The target is a cyclic nucleotide-binding protein from Thermodesulfobacteriota.

Target sequence: MERFLTRIGLSDENASHELVSLFTEKKVVGGDILFNYNDPAEELFFLIEGHLAVHKYTGFLEKTQVIALIDPGAIVGECAILQQHKRSTRVTAIQDSKLLCLTKNNFVKFQEAFPEVANAILQYLLSIVSLRLEKTSERLARIL

Starting nanobody, numbered sequentially along the chain: EVQLVESGGGLVQAGGSLRLSCVASGITFNKINLAWYRQPPGNERDWVATIFLVMTFYADSVKGRFTVSRDNAKNTLYLQMNSLEPEDTATYYCWDEAREIWGQGTLVTVSS

Backbone model:
């Protein structure tokens, strides 16, 4: 991973500039929707400031429930990169929020330029999903 | 037992520099997404900086002054803080998102 970057002459500073240039800033006013159920899943977000709420349909009476709160430093909407076509949740800003946005297209460009780094990102996402599955399974076992 | 232990805090004059360290014990840090947060006195915990693979991200209030880095061989996350201002006074925490755990914090006090 680092050896690949070294071979193509990228420094830490150059890599940071290239990667940062693929993100765009987005501001969301408190109470507004970042994305809604069934929207095209084309973007991943990194929360810089504010707080977000994740809502999921319960499958009963067409009602939604808040299932997670998102703090600064966390990534949301990662399913756009995992080839999911549509949003399966609604995400709202609890308060005025600032995010960095990475489109699926820009991830593909990043993957073409830095394939080893892109693979490491995908492994990270897999690790997060695996940990969440483990915790959910553990909680379910305690109920049963 | 998994623990994150921050160190390197202390009292420093405005304009000074300080380097914080966070060492993970009982586990190896996830190699992808590690963060620093801070809690000013009487306020909520605020995000400071994240290292995501080779990418670094910073809160606007610290951009250009702080640098996050890591040393995988030492299982350590660092925060280099330059040009410190009194508003940087806070307890600083590291965070491993993949494990949802926090350290106990290290206090940084910046005097004018």
């Amino acid at each position: 991973m680092e050896r690949f970057l070294t071979r193509i002459g990228l420094s830490d500073e150059n890599a940071s500039h290239e990667l940062v240039s693929l993100f765009t800033e987005k501001k969301v006013v408190g109470g507004d929707i970042l994305f809604n159920y069934n929207d095209p899943a084309e973007e991943l977000f990194f929360l810089i400031e504010g707080h977000l709420a994740v809502h999921k349909y319960t499958g009963f009476l067409e009602k939604t429930q808040v299932i997670a709160l998102i703090d600064p430093g966390a990534i949301v909407g990662e399913c756009a990169i995992l080839q999911q076509h549509k949003r399966s949740t609604r995400v709202t800003a609890i308060q005025d929020s600032k995010l960095l946005c990475l489109t699926k297209n820009n991830f593909v460009k990043f993957q073409e330029a830095f394939p080893e780094v892109a693979n490491a990102i995908l492994q990270y996402l897999l690790s997060i999903v695996s940990l969440r599955l483990e915790k959910t399974s553990e909680r379910l076992a305690r109920i049963l | 037992e998994v623990q994150l232990v921050e160190s390197g805090g202390g009292l420093v004059q405005a304009g000074g520099s300080l380097r914080l360290s966070c060492v993970a014990s009982g586990i190896t840090f996830n190699k992808i997404n590690l963060a620093w947060y801070r809690q000013p006195p009487g306020n909520e915990r605020d995000w400071v900086a994240t290292i995501f693979l080779v990418m670094t991200f910073y809160a606007d209030s610290v951009k250009g002054r702080f640098t996050v880095s890591r040393d995988n061989a030492k299982n350590t996350l660092y925060l280099q803080m330059n040009s410190l201002e009194p508003e940087d006074t806070a307890t600083y925490y590291c965070w491993d998102e993949a494990r949802e755990i926090w350290g106990q914090g290290t206090l940084v006090t910046v005097s004018s």

Every structure and binding effect described here is a computational prediction, with no experimental measurement behind it.

Round 1 tries F57L in the nanobody's CDR2, where Phe57 rests against the target's Phe46 and Leu100. Computed binding goes down, and the model cannot place the variant reliably. Leucine is still hydrophobic, so this patch may need the broad face of an aromatic ring.

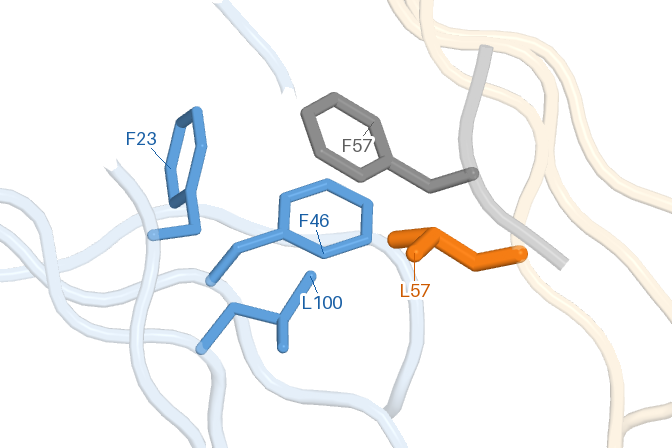
F57L near the target's Phe23, Phe46 and Leu100, with the old side chain in gray, the new one in orange and target residues in blue. Only one of the repeated predictions is pictured each time, with dashes for its possible hydrogen bonds; the text counts only contacts that most of the models share.

Round 2 makes L53G, also in CDR2. Leu53 lies against Ile121 on a target helix. The variant is expected to be a weaker binder, and its position is uncertain. Glycine removes the hydrophobic side chain and loosens the backbone, either of which could be costly.

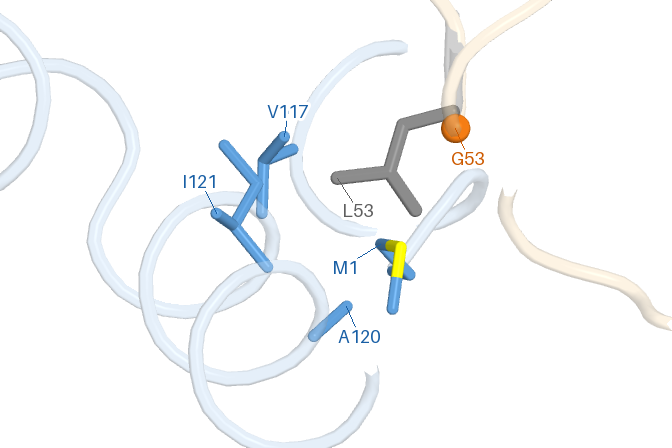
L53G overlaid on the parent pose, near the target's Val117, Ala120 and Ile121.

Round 3 combines N33L+E97F+A98F. Asn33 in CDR1 and Glu97 in CDR3 both hydrogen-bond to the target's Tyr124, while CDR3's Ala98 only grazes its Ile128 and Leu131. Computed binding falls, with no dependable pose. The lost hydrogen bonds or the bulky new rings could be responsible, but their effects cannot be separated.

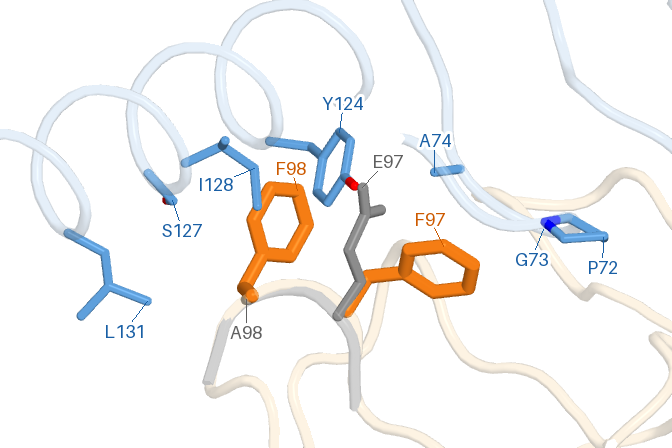
E97F and A98F overlaid on the parent pose, near the target's Gly73, Tyr124 and Ile128.

In round 4, N33D alone changes the asparagine that leans on and hydrogen-bonds to the target's Tyr124. This is expected to be a weaker binder, and no clear binding geometry emerges. Aspartate has nearly the same shape, so the likely trouble is a negative charge in a partly buried spot.

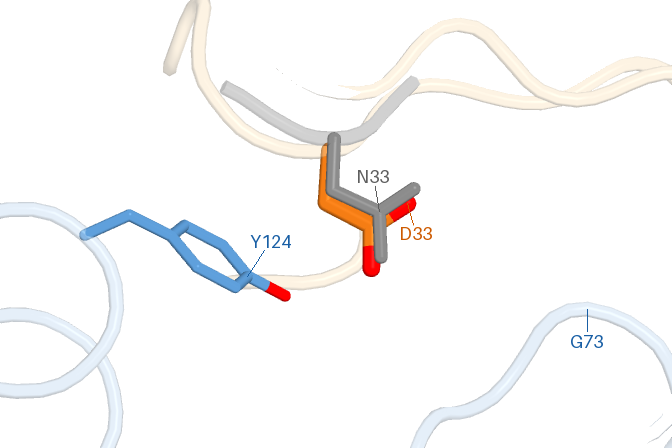
N33D overlaid on the parent pose, beside the target's Gly73 and Tyr124.

Round 5 brings T50K to CDR2, where Thr50 touches Phe46 on a target strand. Computed binding goes down, and the placement becomes unreliable. A long, charged lysine probably fits poorly where a compact residue meets a hydrophobic surface.

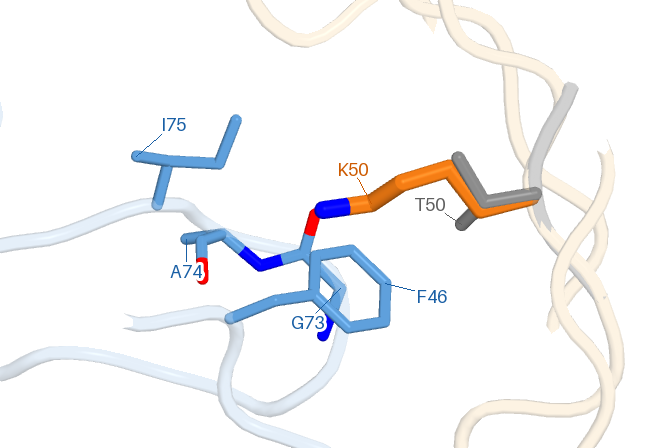
T50K overlaid on the parent pose, near the target's Phe46, Gly73 and Ile75.

Round 6 tests I32F in CDR1, replacing an isoleucine that sits against the target's Tyr124. A weaker binder is expected, with no trustworthy pose. A rigid ring may be too large to nestle against this helix.

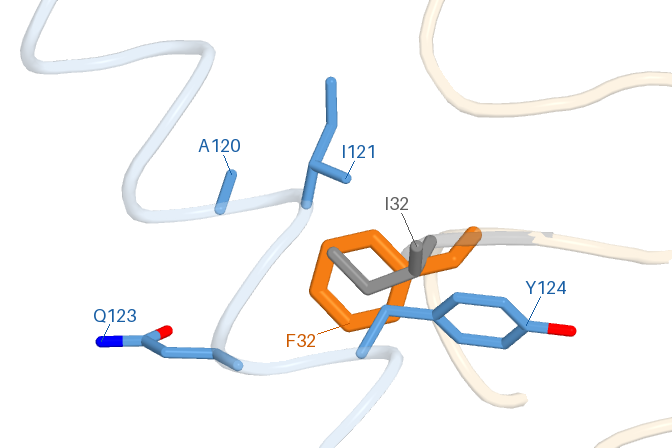
I32F near the target's Ala120, Ile121 and Tyr124.

Round 7 applies F57S to the ring that covers the target's Phe46 and Leu100. Computed binding drops, and the complex is poorly defined. Both leucine and serine fall short here, which suggests that the size and flat hydrophobic face of phenylalanine matter.

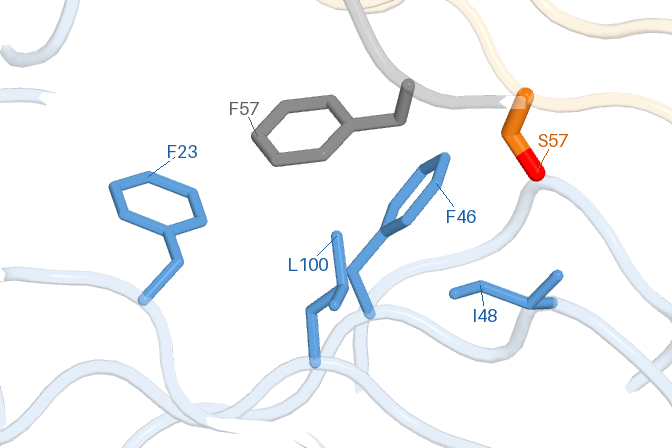
F57S near the target's Phe46, Ile48 and Leu100.

Round 8 reverses a charge in CDR1 with K31D. Lys31 has no consistent contact with the target. Computed binding goes up, and the variant becomes the parent sequence. Asp31 only brushes the target's Phe4, but the nanobody's Ile32 now reaches the target's Ile121, and its Leu53 reaches Phe23. The target's Arg7 is nearby, so a negative charge may suit this edge better than a positive one, although no salt bridge is seen.

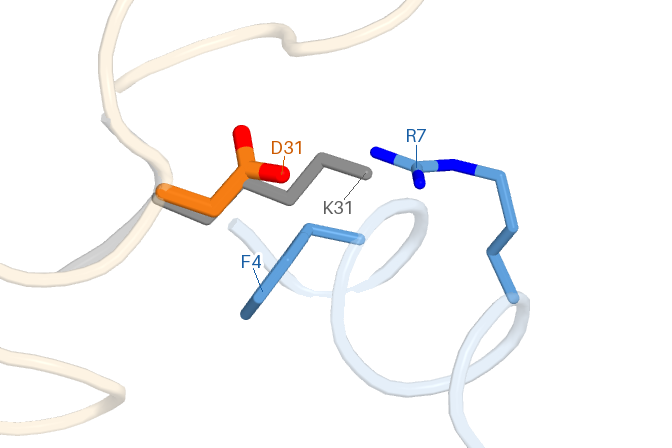
K31D near the target's Phe4 and Arg7, with the old binder overlaid on the new pose.

Round 9 makes N33S. In the current parent, Asn33 sits against the target's Gly73 and Tyr124, hydrogen-bonding to the backbone of the first and to the tyrosine. The variant is expected to be a stronger binder, so N33S joins K31D in the parent sequence.

Ser33 keeps only the packing against Tyr124. The nanobody's Leu53 trades the target's Ile121 for Val117, its Trp47 leaves Pro72, and its Asp60 is no longer close to the like-charged Glu49. Asparagine's hydrogen bonds thus look dispensable. A small, neutral residue may let the surfaces settle together without the charge that aspartate brought.

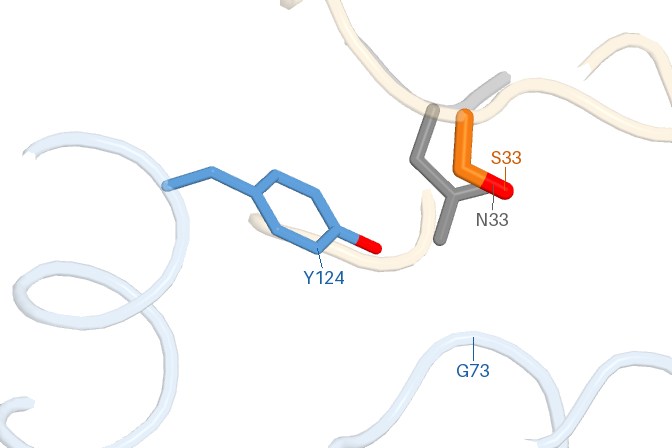
N33S beside the target's Gly73 and Tyr124.

Round 10 bundles L53A+Y58R+E97D. In CDR2, Leu53 touches the target's Phe23 and Val117, and Tyr58 skims its Lys98. In CDR3, Glu97 lies on the target's Gly73 and Ala74. Computed binding goes down sharply, leaving no credible pose. Shrinking Leu53 echoes round 2, and arginine might be repelled by Lys98, but no single mutation can be blamed.

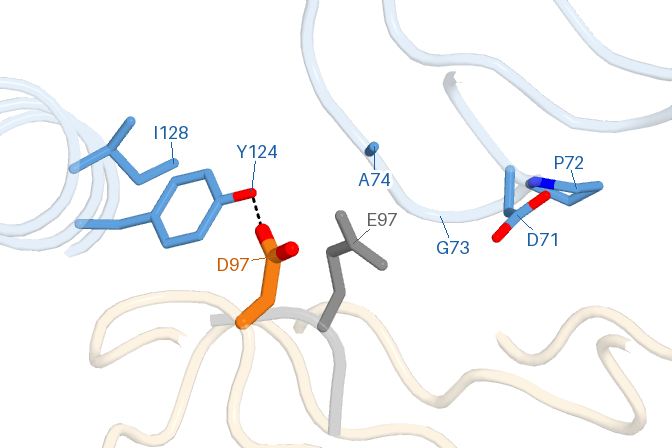
E97D near the target's Pro72, Gly73, Ala74 and Tyr124.

Round 11 tries E100N in CDR3. Glu100 rests on the target's Leu131 and forms a salt bridge with its Lys135. The result is expected to be a weaker binder. Asn100 still touches Leu131 but loses Lys135, probably because it is too short. Gains elsewhere, including a salt bridge from the nanobody's Asp31 to the target's Arg7, do not make up the difference.

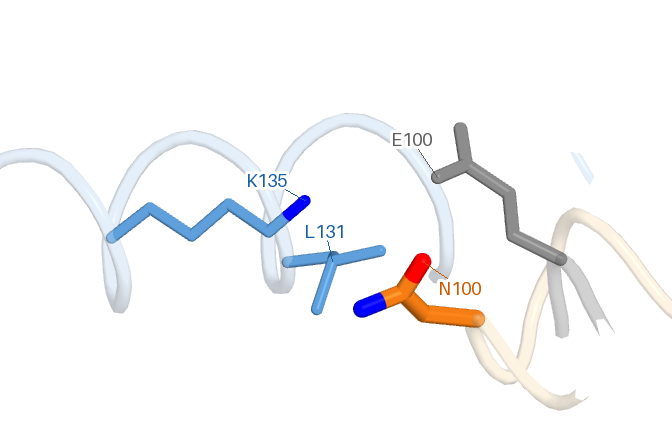
E100N beside the target's Leu131 and Lys135.

Round 12 introduces M55Y in CDR2, where Met55 lies among the target's Val20, Phe23 and Leu100. A much weaker binder is expected, and the model finds no convincing placement. Methionine can bend to fit a hydrophobic hollow, whereas tyrosine's stiff ring and polar tip probably cannot.

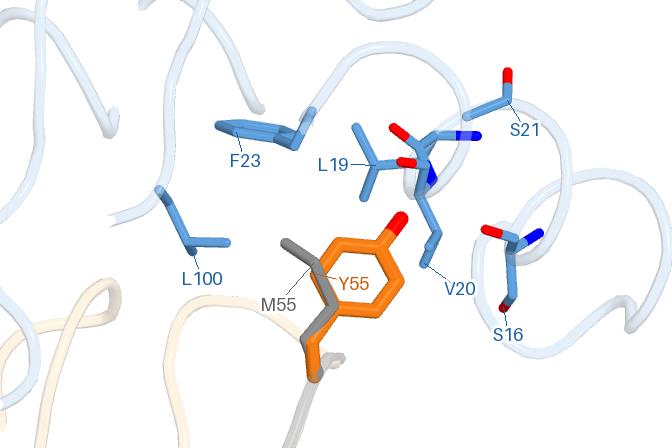
M55Y overlaid on the parent pose, near the target's Val20, Phe23 and Leu100.

Round 13 tests A98I at a CDR3 alanine that now touches the target's Tyr124. Computed binding declines. Ile98 keeps that contact and adds the target's Ser127, but the whole pose shifts: the nanobody's Leu53 loses Val117, and its Asp60 moves back toward the target's Glu49. Isoleucine branches right next to the backbone, which may make it awkward to fit here.

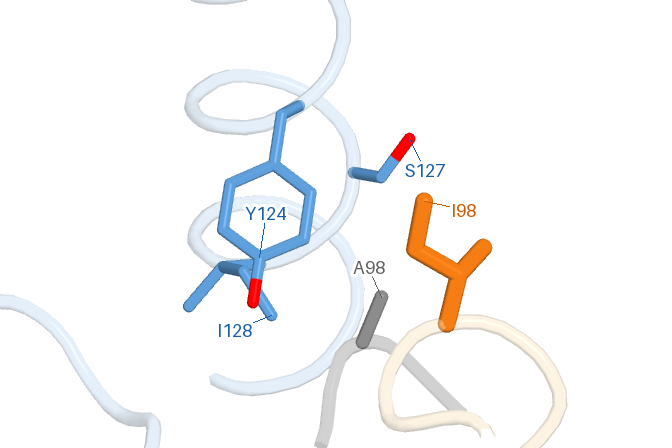
A98I near the target's Tyr124, Ser127 and Ile128.

Round 14 makes E100Q, changing the glutamate that meets the target's Leu131 and pairs with its Lys135. Computed binding is essentially unchanged, and the parent sequence keeps Glu100. Gln100 holds on to Leu131 and replaces the salt bridge with a hydrogen bond to Lys135. Taken with the asparagine result, this suggests that reach matters more than charge.

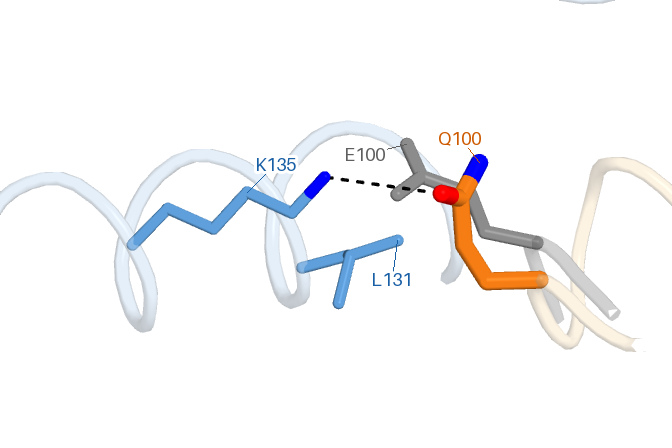
E100Q beside the target's Leu131 and Lys135.

Round 15 combines F29L+E97V+A98L. Phe29 in CDR1 makes no lasting contact with the target, Glu97 lies on the target's Gly73 and Ala74, and Ala98 touches its Tyr124. Computed binding goes up substantially, and all three mutations enter the parent sequence.

Leu29 also stays off the target. Val97 fits against the target's Pro72, Gly73 and Tyr124, while Leu98 runs along its Tyr124, Ser127 and Ile128. The nanobody's Trp95 now touches the target's Asp71 and hydrogen-bonds to the Pro72 backbone. Its framework Tyr37 gains a hydrogen bond to Glu49, though Trp47 lets go of Ile48.

Better hydrophobic coverage around Tyr124 is a plausible explanation, and leucine, branching farther out, may fit where isoleucine did not. None of these mutations is tested alone, however, so the credit belongs to the set.

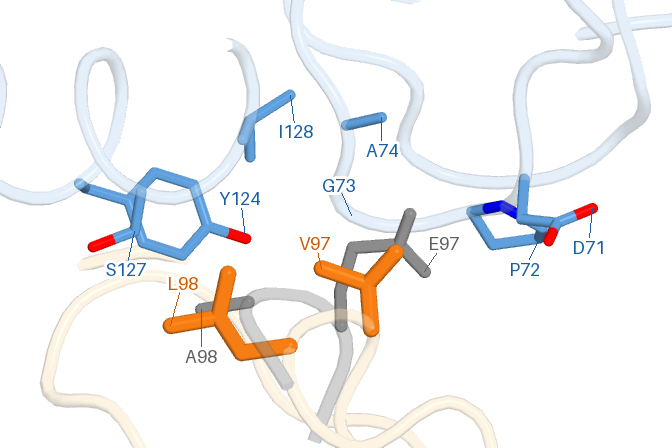
E97V and A98L near the target's Pro72, Gly73, Tyr124, Ser127 and Ile128.

Round 16 puts N30W into CDR1, where Asn30 rests against the target's Tyr124. The variant is expected to be a far weaker binder. Trp30 finds no stable contact, and its neighbors Asp31 and Ile32 lose the target's Phe4 and Ile121, respectively. The hydrogen bond from the nanobody's Tyr37 to Glu49 also disappears. Some earlier contacts return, but the large ring seems to unsettle the loop while adding nothing itself.

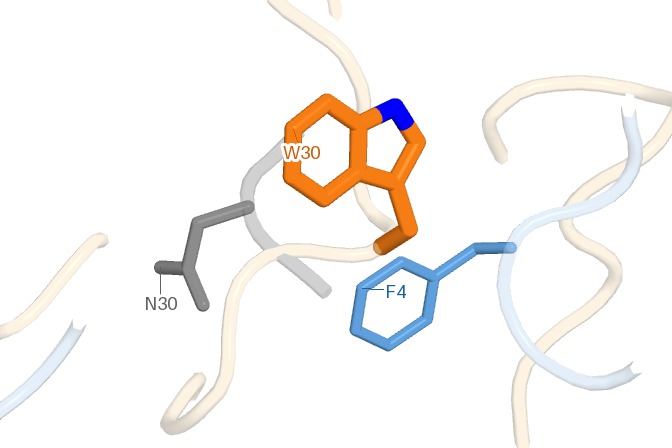
N30W near the target's Phe4, with the old binder overlaid on the new pose.

Round 17 tries N30S+I32Y+L53Y. The nanobody's Asn30 touches the target's Tyr124, its Ile32 spans Ala120, Ile121 and Tyr124, and its Leu53 meets Val117. Computed binding falls steeply, and the pose cannot be trusted. The tyrosines may crowd the helix, as phenylalanine seemed to at position 32, though the individual effects are unresolved.

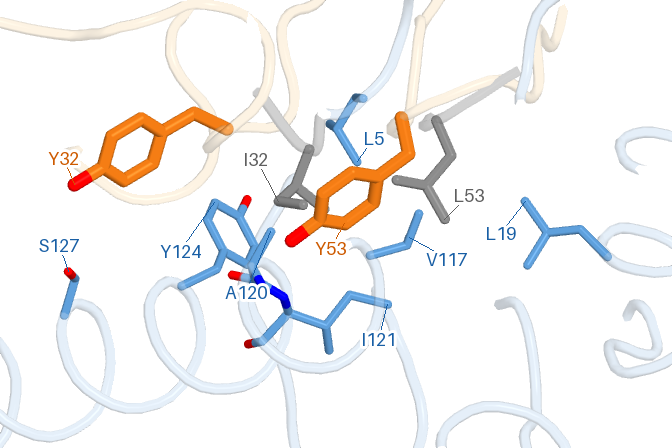
L53Y and I32Y overlaid on the parent pose, near the target's Val117, Ala120, Ile121 and Tyr124.

The best design overall comes from round 15 and carries F29L+K31D+N33S+E97V+A98L. It is expected to be a much stronger binder than the starting nanobody, and its interface is modelled with confidence.

Final sequence: EVQLVESGGGLVQAGGSLRLSCVASGITLNDISLAWYRQPPGNERDWVATIFLVMTFYADSVKGRFTVSRDNAKNTLYLQMNSLEPEDTATYYCWDVLREIWGQGTLVTVSS

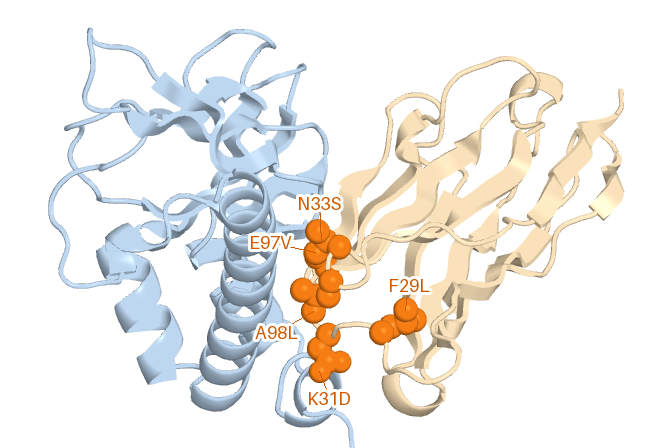
The final complex, with the target in pale blue, the nanobody in pale orange and side chains that differ from the start as orange spheres.

For this target, the predictions favor close-fitting hydrophobic side chains on two surfaces. One is the helix running from Val117 to Ile128, centered on Tyr124. Here the nanobody does best with medium-sized aliphatic residues: Ile32, Leu53, and Val97 and Leu98 as introduced together with Leu29. The other is the patch formed by the target's Val20, Phe23, Phe46, Ile48 and Leu100. It suits an aromatic ring at nanobody position 57, a flexible methionine at 55 and a compact threonine at 50, alongside the unchanged Phe52.

Around these surfaces, the predictions favor small, neutral serine at nanobody position 33, aspartate over lysine at 31, and glutamate or glutamine at 100, long enough to reach the target's Lys135. The nanobody's Tyr37 and Trp95 add hydrogen bonds to the target's Glu49 and Pro72 backbone, though neither is varied.

The changes to avoid, by the same predictions, are large rings at nanobody positions 30, 32 and 55, aspartate at 33, lysine at 50, isoleucine at 98, and smaller residues at 53, 57 and 100. Extra bulk appears to help only when its shape matches the surface it has to cover.